User: What surface does this nanobody cover on its target, a DUF6894 domain-containing protein from the Rhizobium/Agrobacterium group?

Target: MPSYYFHVRSSGLRYDDKEGSELKNNDAALSEAEMSAREVSADRLRRGLPNDEALFEVQDASGSLVGTVPFPRMSG

Starting nanobody: QVQLVETGGGLVQAGGSLRLSCAASGSDSMIFTMGWFRQAPGKEREFVATINWVLGRTYYADSVKGRFTISRDNGKNMVYLQMHSLKPEDTAIYYCAAVQGLDVTDASDFDYWGQGTQVTVSS

This is the structural model for those sequences.
Amino acid sequence: MPSYYFHVRSSGLRYDDKEGSELKNNDAALSEAEMSAREVSADRLRRGLPNDEALFEVQDASGSLVGTVPFPRMSG
Amino acid sequence: QVQLVETGGGLVQAGGSLRLSCAASGSDSMIFTMGWFRQAPGKEREFVATINWVLGRTYYADSVKGRFTISRDNGKNMVYLQMHSLKPEDTAIYYCAAVQGLDVTDASDFDYWGQGTQVTVSS
Repeated sequence: MPSYYFHVRSSGLRYDDKEGSELKNNDAALSEAEMSAREVSADRLRRGLPNDEALFEVQDASGSLVGTVPFPRMSG
Repeated sequence: QVQLVETGGGLVQAGGSLRLSCAASGSDSMIFTMGWFRQAPGKEREFVATINWVLGRTYYADSVKGRFTISRDNGKNMVYLQMHSLKPEDTAIYYCAAVQGLDVTDASDFDYWGQGTQVTVSS
């Protein structure tokens, strides 16, 4: 299965995903990023914490950008 | 400023089990790796296990694979280390640690540390 890398930009910084995940295709990688972003935001909302402006930069194994996925801002 | 408080340490016989807990507070970032390191007297602090908050990935030192499980409690900002089949060489002070970053396993890259909890495994 192809490898995908889920780099995160938050508060003006980029955090590199050096391990990667093996996923079926580009659509599966973008769906994984969306689910993860929603789960993180929901956890923070349950704790009464503000969400930072953040997003995933999803890349394939060649370093090509597959897409970006924002972390949603959620209201309680 | 992140504050980390460990609980659950103690004395246990070889082959026994113990669960460590780490409560985190004061974090204003959503990008975290949390984990456990240990230090026996006269040795360097050693990686045990980490969990990536964003991606849910876990990593284990080879010496603990299959015996230790790291986990988190959704919404409580808690990290746990469940230890089974304990051996005398697991005796150490166990530190909870945290950093803003993904998939970090090197102790020198961690910014926040708890005070540690003693685990002693007797023969």

Advisor: It covers strands bearing target F6, Y15 and F56, a helix carrying S36 and R44, and a loop containing D17 and E19. Numbering is sequential along each chain, not by an antibody scheme. All structures and binding effects here are model predictions, and experiments might disagree.

User: What does the binder substitution Q100R do in CDR3?

Advisor: Q100 packs against target Y15 and hydrogen-bonds to it. The design scores above the start and becomes the template, the best so far, on which further substitutions are made. R100 still lies against the ring, which may suit its flat, charged tip. CDR1 contacts also shift, so the cause is uncertain.

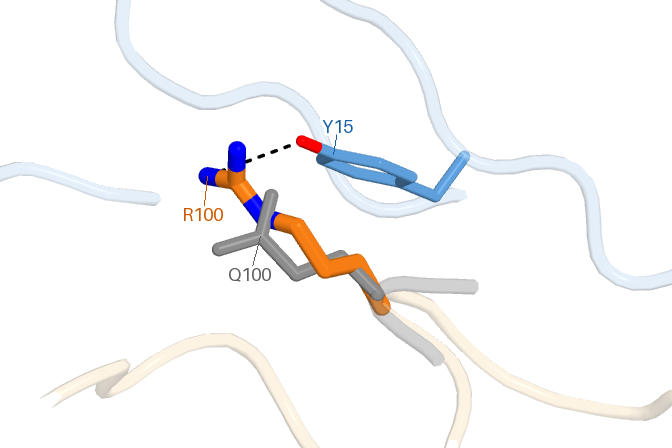
Q100R beside target Y15, with the old side chain gray, the new one orange and target residues blue. Only one of the repeated predictions is pictured each time, with dashes for its possible hydrogen bonds; a bond that most other predictions lack is treated as absent in the text.

User: And L55S, in CDR2?

Advisor: L55 rests against target F6. Predicted binding is much weaker, and no reliable pose emerges. Small, polar serine probably cannot cover that aromatic surface as leucine does.

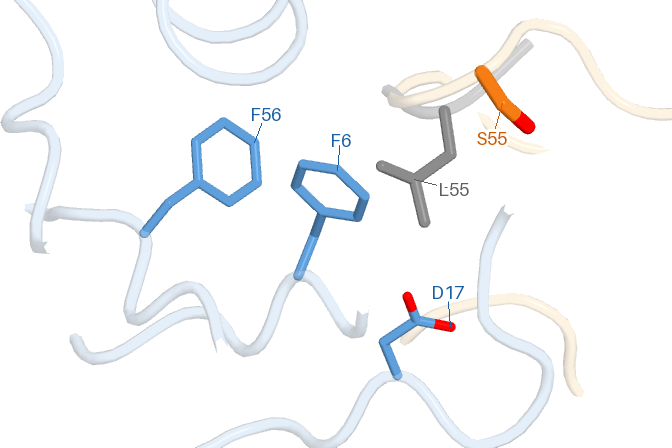
L55S overlaid on the template's pose, with target F6, D17 and F56.

User: How about W53L/T105R?

Advisor: W53 grazes target D43, while T105 has no stable contact. The pair is predicted to be helpful and joins the template. L53 has no lasting partner, but R105 forms a salt bridge with target E19. That charge pairing is a plausible cause, though the substitutions are not separated.

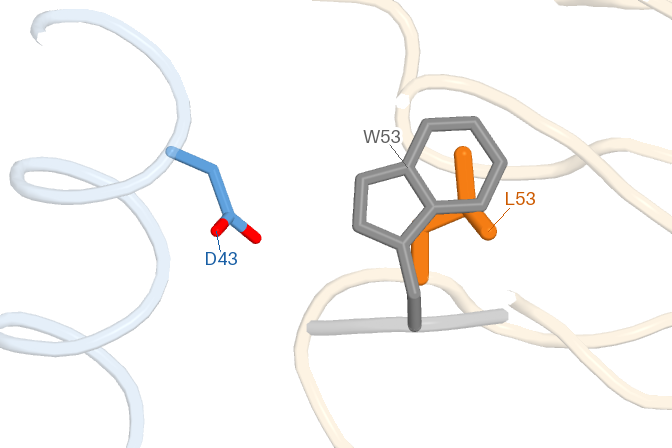
W53L near target D43.

User: What about R105P?

Advisor: R105 pairs with target E19. This design is far inferior by the score. Proline makes no lasting contact, and binder L102 loses target D17. Losing the bridge probably matters, though proline may also distort CDR3.

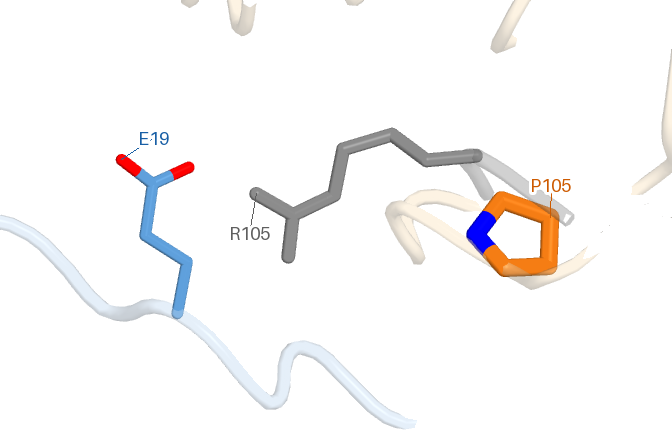
R105P near target E19.

User: What happens with F32Y/T58L?

Advisor: F32, in CDR1, packs against target V8 and Y15; T58 has no regular partner. The predicted effect is positive, and both are carried forward. Y32 keeps the packing and adds a hydrogen bond to target D52, a possible source of the gain. L58 makes no steady contact.

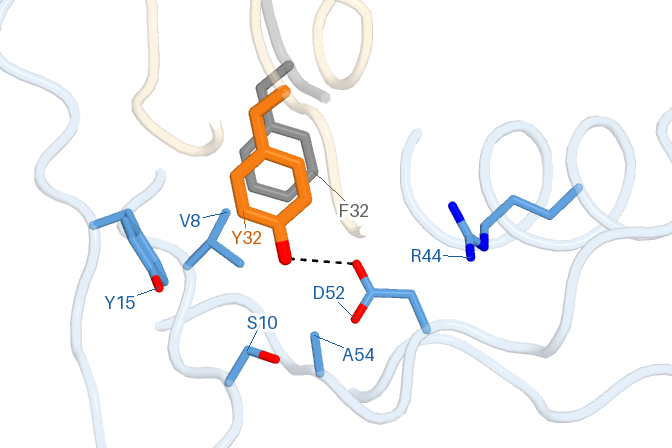
F32Y among target V8, Y15 and D52.

User: And S29L/Y32F/L53M/D103Y?

Advisor: S29 and L53 only brush target R44 and V40. Y32 bonds to target D52, and D103 touches target E19 while near the like-charged D17. The design scores far below the template. L29 and M53 remain marginal, F32 loses the bond, and Y103 lies against target K18 and E19. Removing an apparent repulsion does not rescue this combination, and no single culprit stands out.

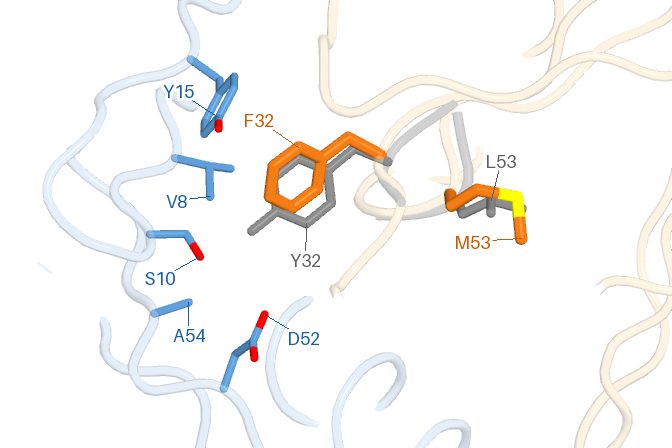
Y32F and L53M with target V8, Y15 and D52.

User: How does S27L/Y59H/L102F/R105H fare?

Advisor: S27 grazes target L49, Y59 and R105 meet target E19, and L102 nestles against target V8, Y15 and D17. Predicted binding is far weaker. H59 hydrogen-bonds to target E19, but H105 loses the salt bridge and F102 loses target Y15. Mostly neutral histidine is probably a poor substitute for arginine here.

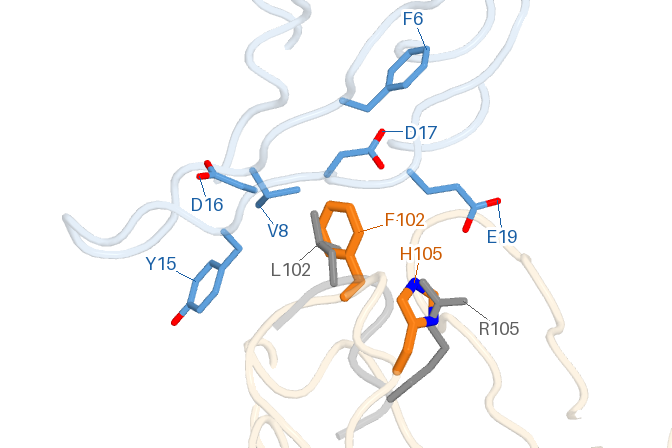
L102F and R105H with target V8, Y15, D17 and E19.

User: What does Y32F do alone?

Advisor: Y32 packs on target V8 and Y15 and bonds to D52. The substitution is predicted to be harmful. Phenylalanine keeps the packing without the bond, suggesting the hydroxyl is useful in this template.

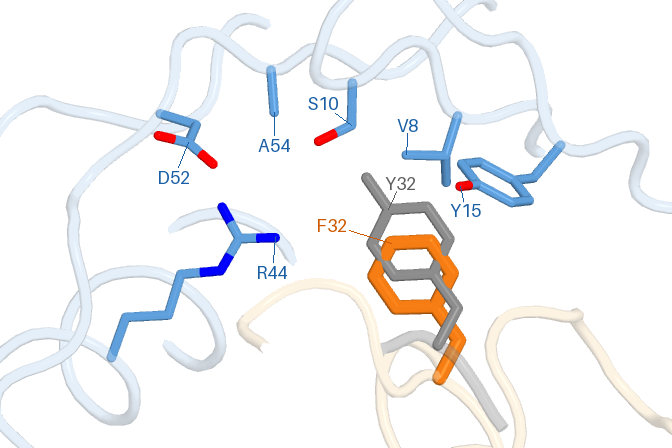
Y32F among target V8, Y15 and D52.

User: What about L53F/R57G/R100Y/G101P?

Advisor: L53 and G101 skim target V40 and Y15, and R100 engages target S10 and Y15. R57 forms a salt bridge with target D17 and hydrogen bonds with S21 and the G20 backbone. The predicted effect is strongly negative, with no dependable pose. Glycine cannot replace R57's network, though any of the four substitutions could contribute.

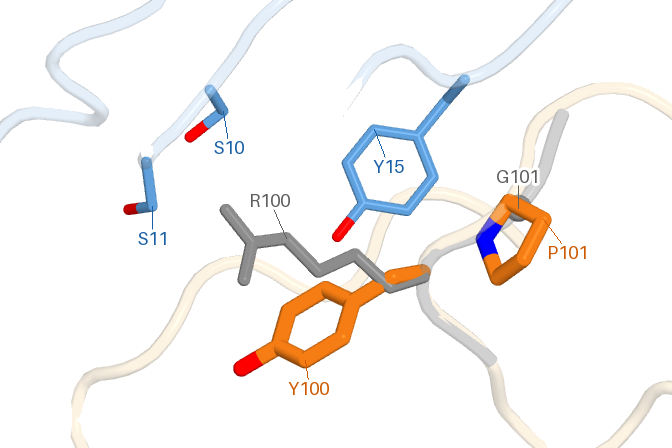
R100Y and G101P overlaid on the template's pose, with target S10, S11 and Y15.

User: And Y32F/V54I?

Advisor: Y32 bonds to target D52, and V54 sits against target V40 and F56. The design is inferior by the score. I54 keeps both partners while F32 loses the bond. The outcome resembles Y32F alone, so isoleucine need not be responsible.

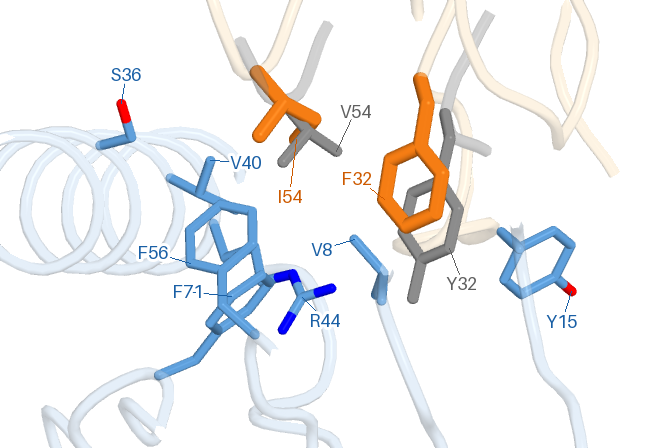
Y32F and V54I with target V8, Y15, V40 and F56.

User: What comes of Y32R/Y59Q/R100K/L102M?

Advisor: Y32, R100 and L102 all lean on target Y15, while Y59 touches target E19. This scores far below the template, and its placement is uncertain. Changing three neighbors of one ring together may dismantle their packing.

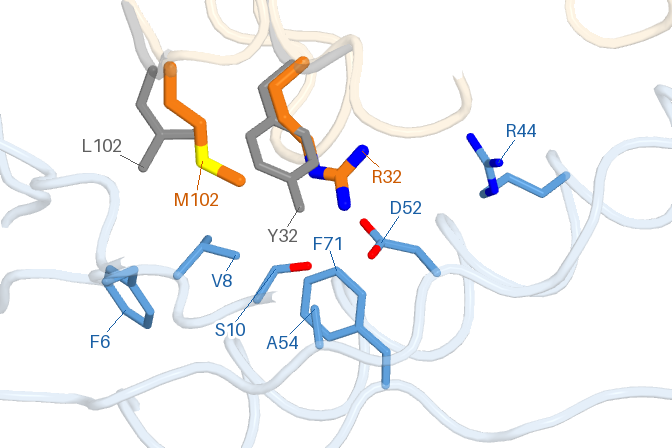
Y32R and L102M overlaid on the template's pose, with target F6, V8 and D52.

User: How about S29D/V54R?

Advisor: S29 brushes target R44, and V54 contacts target V40 and F56. The pair is predicted to be very harmful, leaving no trustworthy pose. A long, charged arginine probably fits that hydrophobic patch badly, although D29 may share the blame.

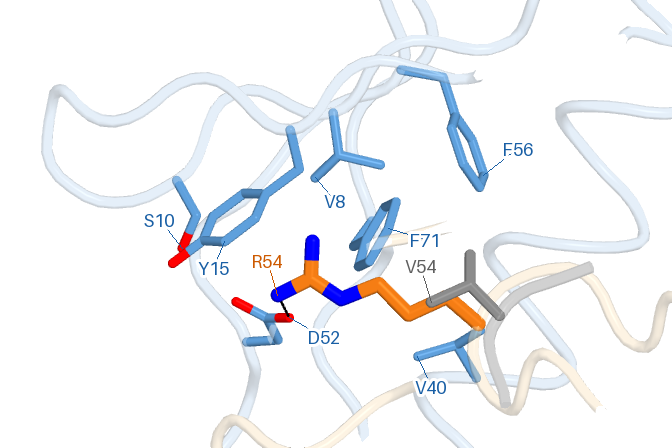
V54R among target V40, F56 and F71.

User: And S29N/M30P/V54I/R57Y?

Advisor: S29 grazes target R44, M30 touches target D52, V54 meets target V40 and F56, and R57 holds target D17, G20 and S21. Predicted binding is much weaker, without a convincing pose. Tyrosine cannot form the salt bridge, and proline may bend CDR1 unfavorably.

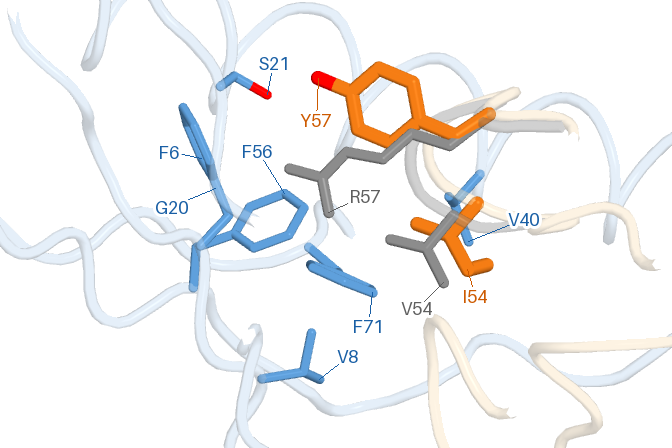
R57Y and V54I overlaid on the template's pose, with target G20, S21, V40 and F56.

User: What does S27V/M30R/V54S/R105H do?

Advisor: S27 skims target L49, M30 touches target D52, V54 rests on target V40 and F56, and R105 pairs with target E19. The design is greatly inferior by the score. R30 gains a salt bridge to target D52 and a hydrogen bond to S11, but S54 loses target V40 and H105 loses E19. Those losses may outweigh the new polar contacts.

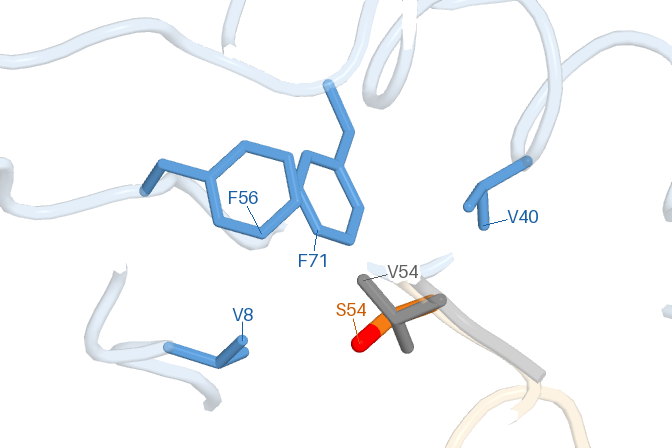
V54S with target V8, V40, F56 and F71.

User: And S29N/G101K?

Advisor: S29 and G101 only brush target R44 and Y15. The pair is predicted to be harmless, scoring about level with the template, which stays unchanged. Neither new side chain finds a stable partner, so these peripheral positions seem to have some freedom.

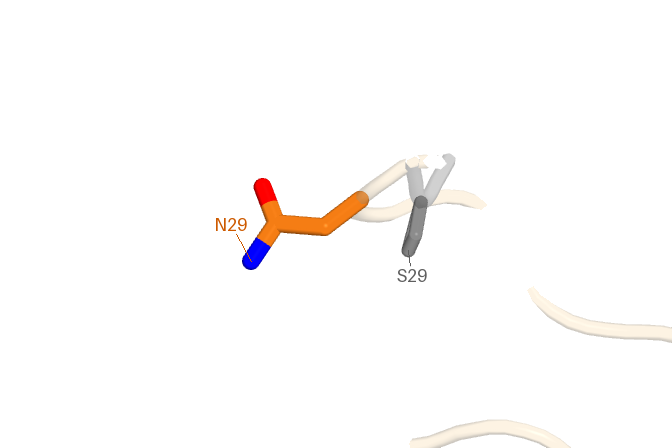
Close-up of S29N, with no target residue near enough to draw.

User: What about R57N/L102H?

Advisor: R57 and L102 both contact target D17, with L102 also covering target V8 and Y15. The predicted effect is sharply negative, and no pose is reliable. Asparagine lacks arginine's reach and charge, while histidine puts polarity on a largely hydrophobic spot; either could matter.

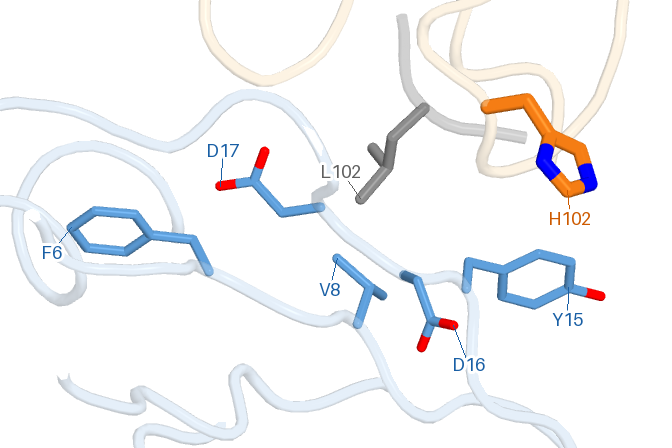
L102H overlaid on the template's pose, with target V8, Y15 and D17.

User: How does S27Y/D28E/V54P/G101N fare?

Advisor: S27 and G101 graze target L49 and Y15, D28 has a backbone hydrogen bond with target R44, and V54 packs against target V40 and F56. It scores far below the template. E28 loses that bond, P54 retains only target F56, and Y27 and N101 add no firm contact. Loosening both CDR1 and CDR2 could explain it.

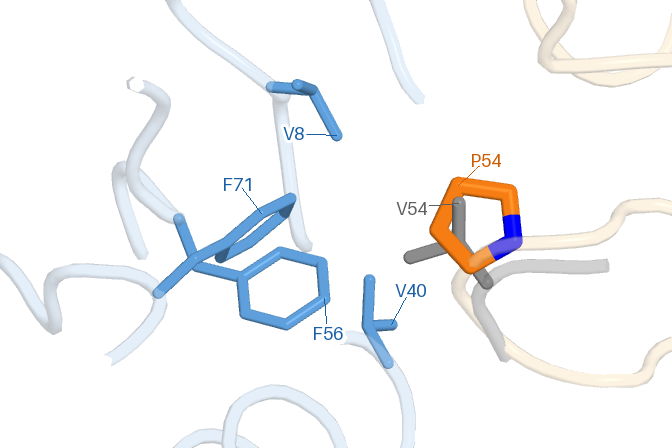
V54P with target V8, V40, F56 and F71.

User: And S29E/Y32F/V54I/D111A?

Advisor: S29 brushes target R44, Y32 bonds to target D52, V54 meets target V40 and F56, and D111 has no steady partner. Predicted binding is stronger, making this the new template. F32 keeps only target Y15, while I54 and binder M30 both reach target F71, perhaps improving hydrophobic packing. Since Y32F/V54I alone scores below the previous template, S29E, D111A or both appear necessary. Their contacts do not show why: E29 only grazes target R44, and A111 has no stable contact.

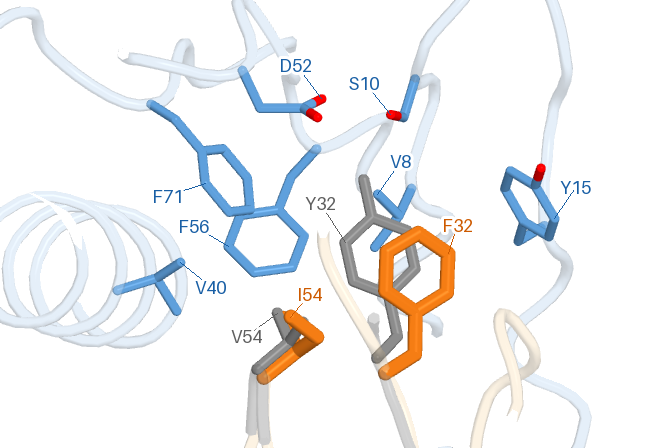
V54I and Y32F with target Y15, V40, F56 and F71.

User: What about D28M/F32V/R57E/D103N?

Advisor: D28 contacts target R44 and P50, F32 leans on target Y15, R57 pairs with target D17, and D103 touches target E19. The set is predicted to be severely harmful and yields no credible pose. Glutamate at 57 would face an acidic loop, so repulsion is plausible, though not isolated.

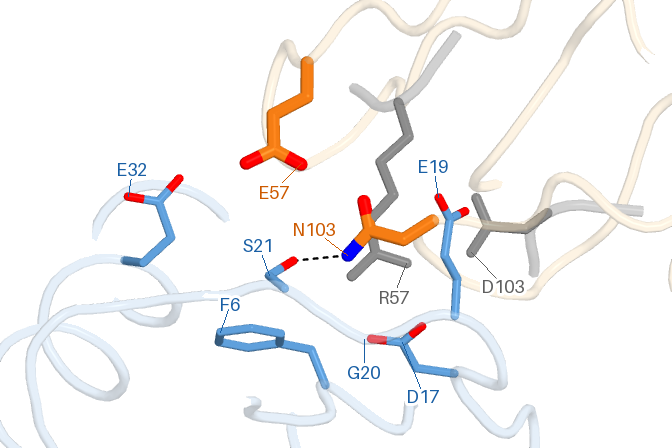
R57E and D103N with target D17, E19, G20 and S21.

User: Which design is best overall, and what does this target want?

Advisor: The best carries S29E/W53L/V54I/T58L/Q100R/T105R/D111A, with position 32 back at phenylalanine. It scores far above the start, and its interface is predicted with confidence.

Final nanobody: QVQLVETGGGLVQAGGSLRLSCAASGSDEMIFTMGWFRQAPGKEREFVATINLILGRLYYADSVKGRFTISRDNGKNMVYLQMHSLKPEDTAIYYCAAVRGLDVRDASDFAYWGQGTQVTVSS

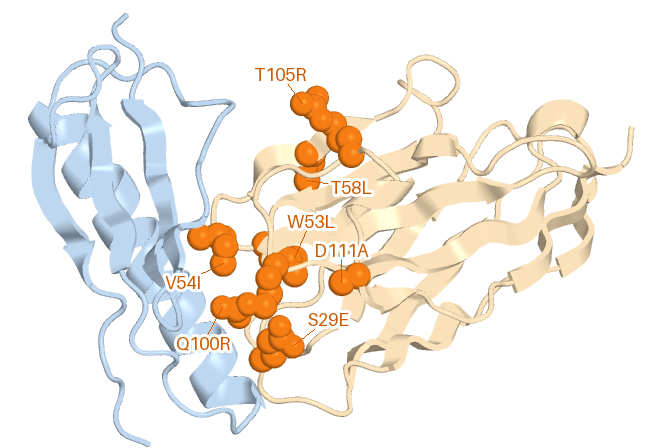
The final complex, with the target pale blue, the binder pale orange and side chains differing from the start as orange spheres.

The predictions favor a hydrophobic center: binder L55 on target F6 and F56, I54 on target V40, F56 and F71, and M30 also reaching target F71. Around target Y15 they favor leucine at binder 102, arginine at 100 and an aromatic ring at 32, where the better choice between tyrosine and phenylalanine depends on the other substitutions. The target's acidic loop suits arginines, binder R57 for D17 and R105 for E19. At the rim, binder D28 and N77 meet target R44 and R47.

The predictions disfavor serine at binder 55 and proline at 105, each shown alone. Evidence from combined substitutions also argues against replacing R57 or L102, putting histidine at 105, or placing polar, charged or proline residues at 54.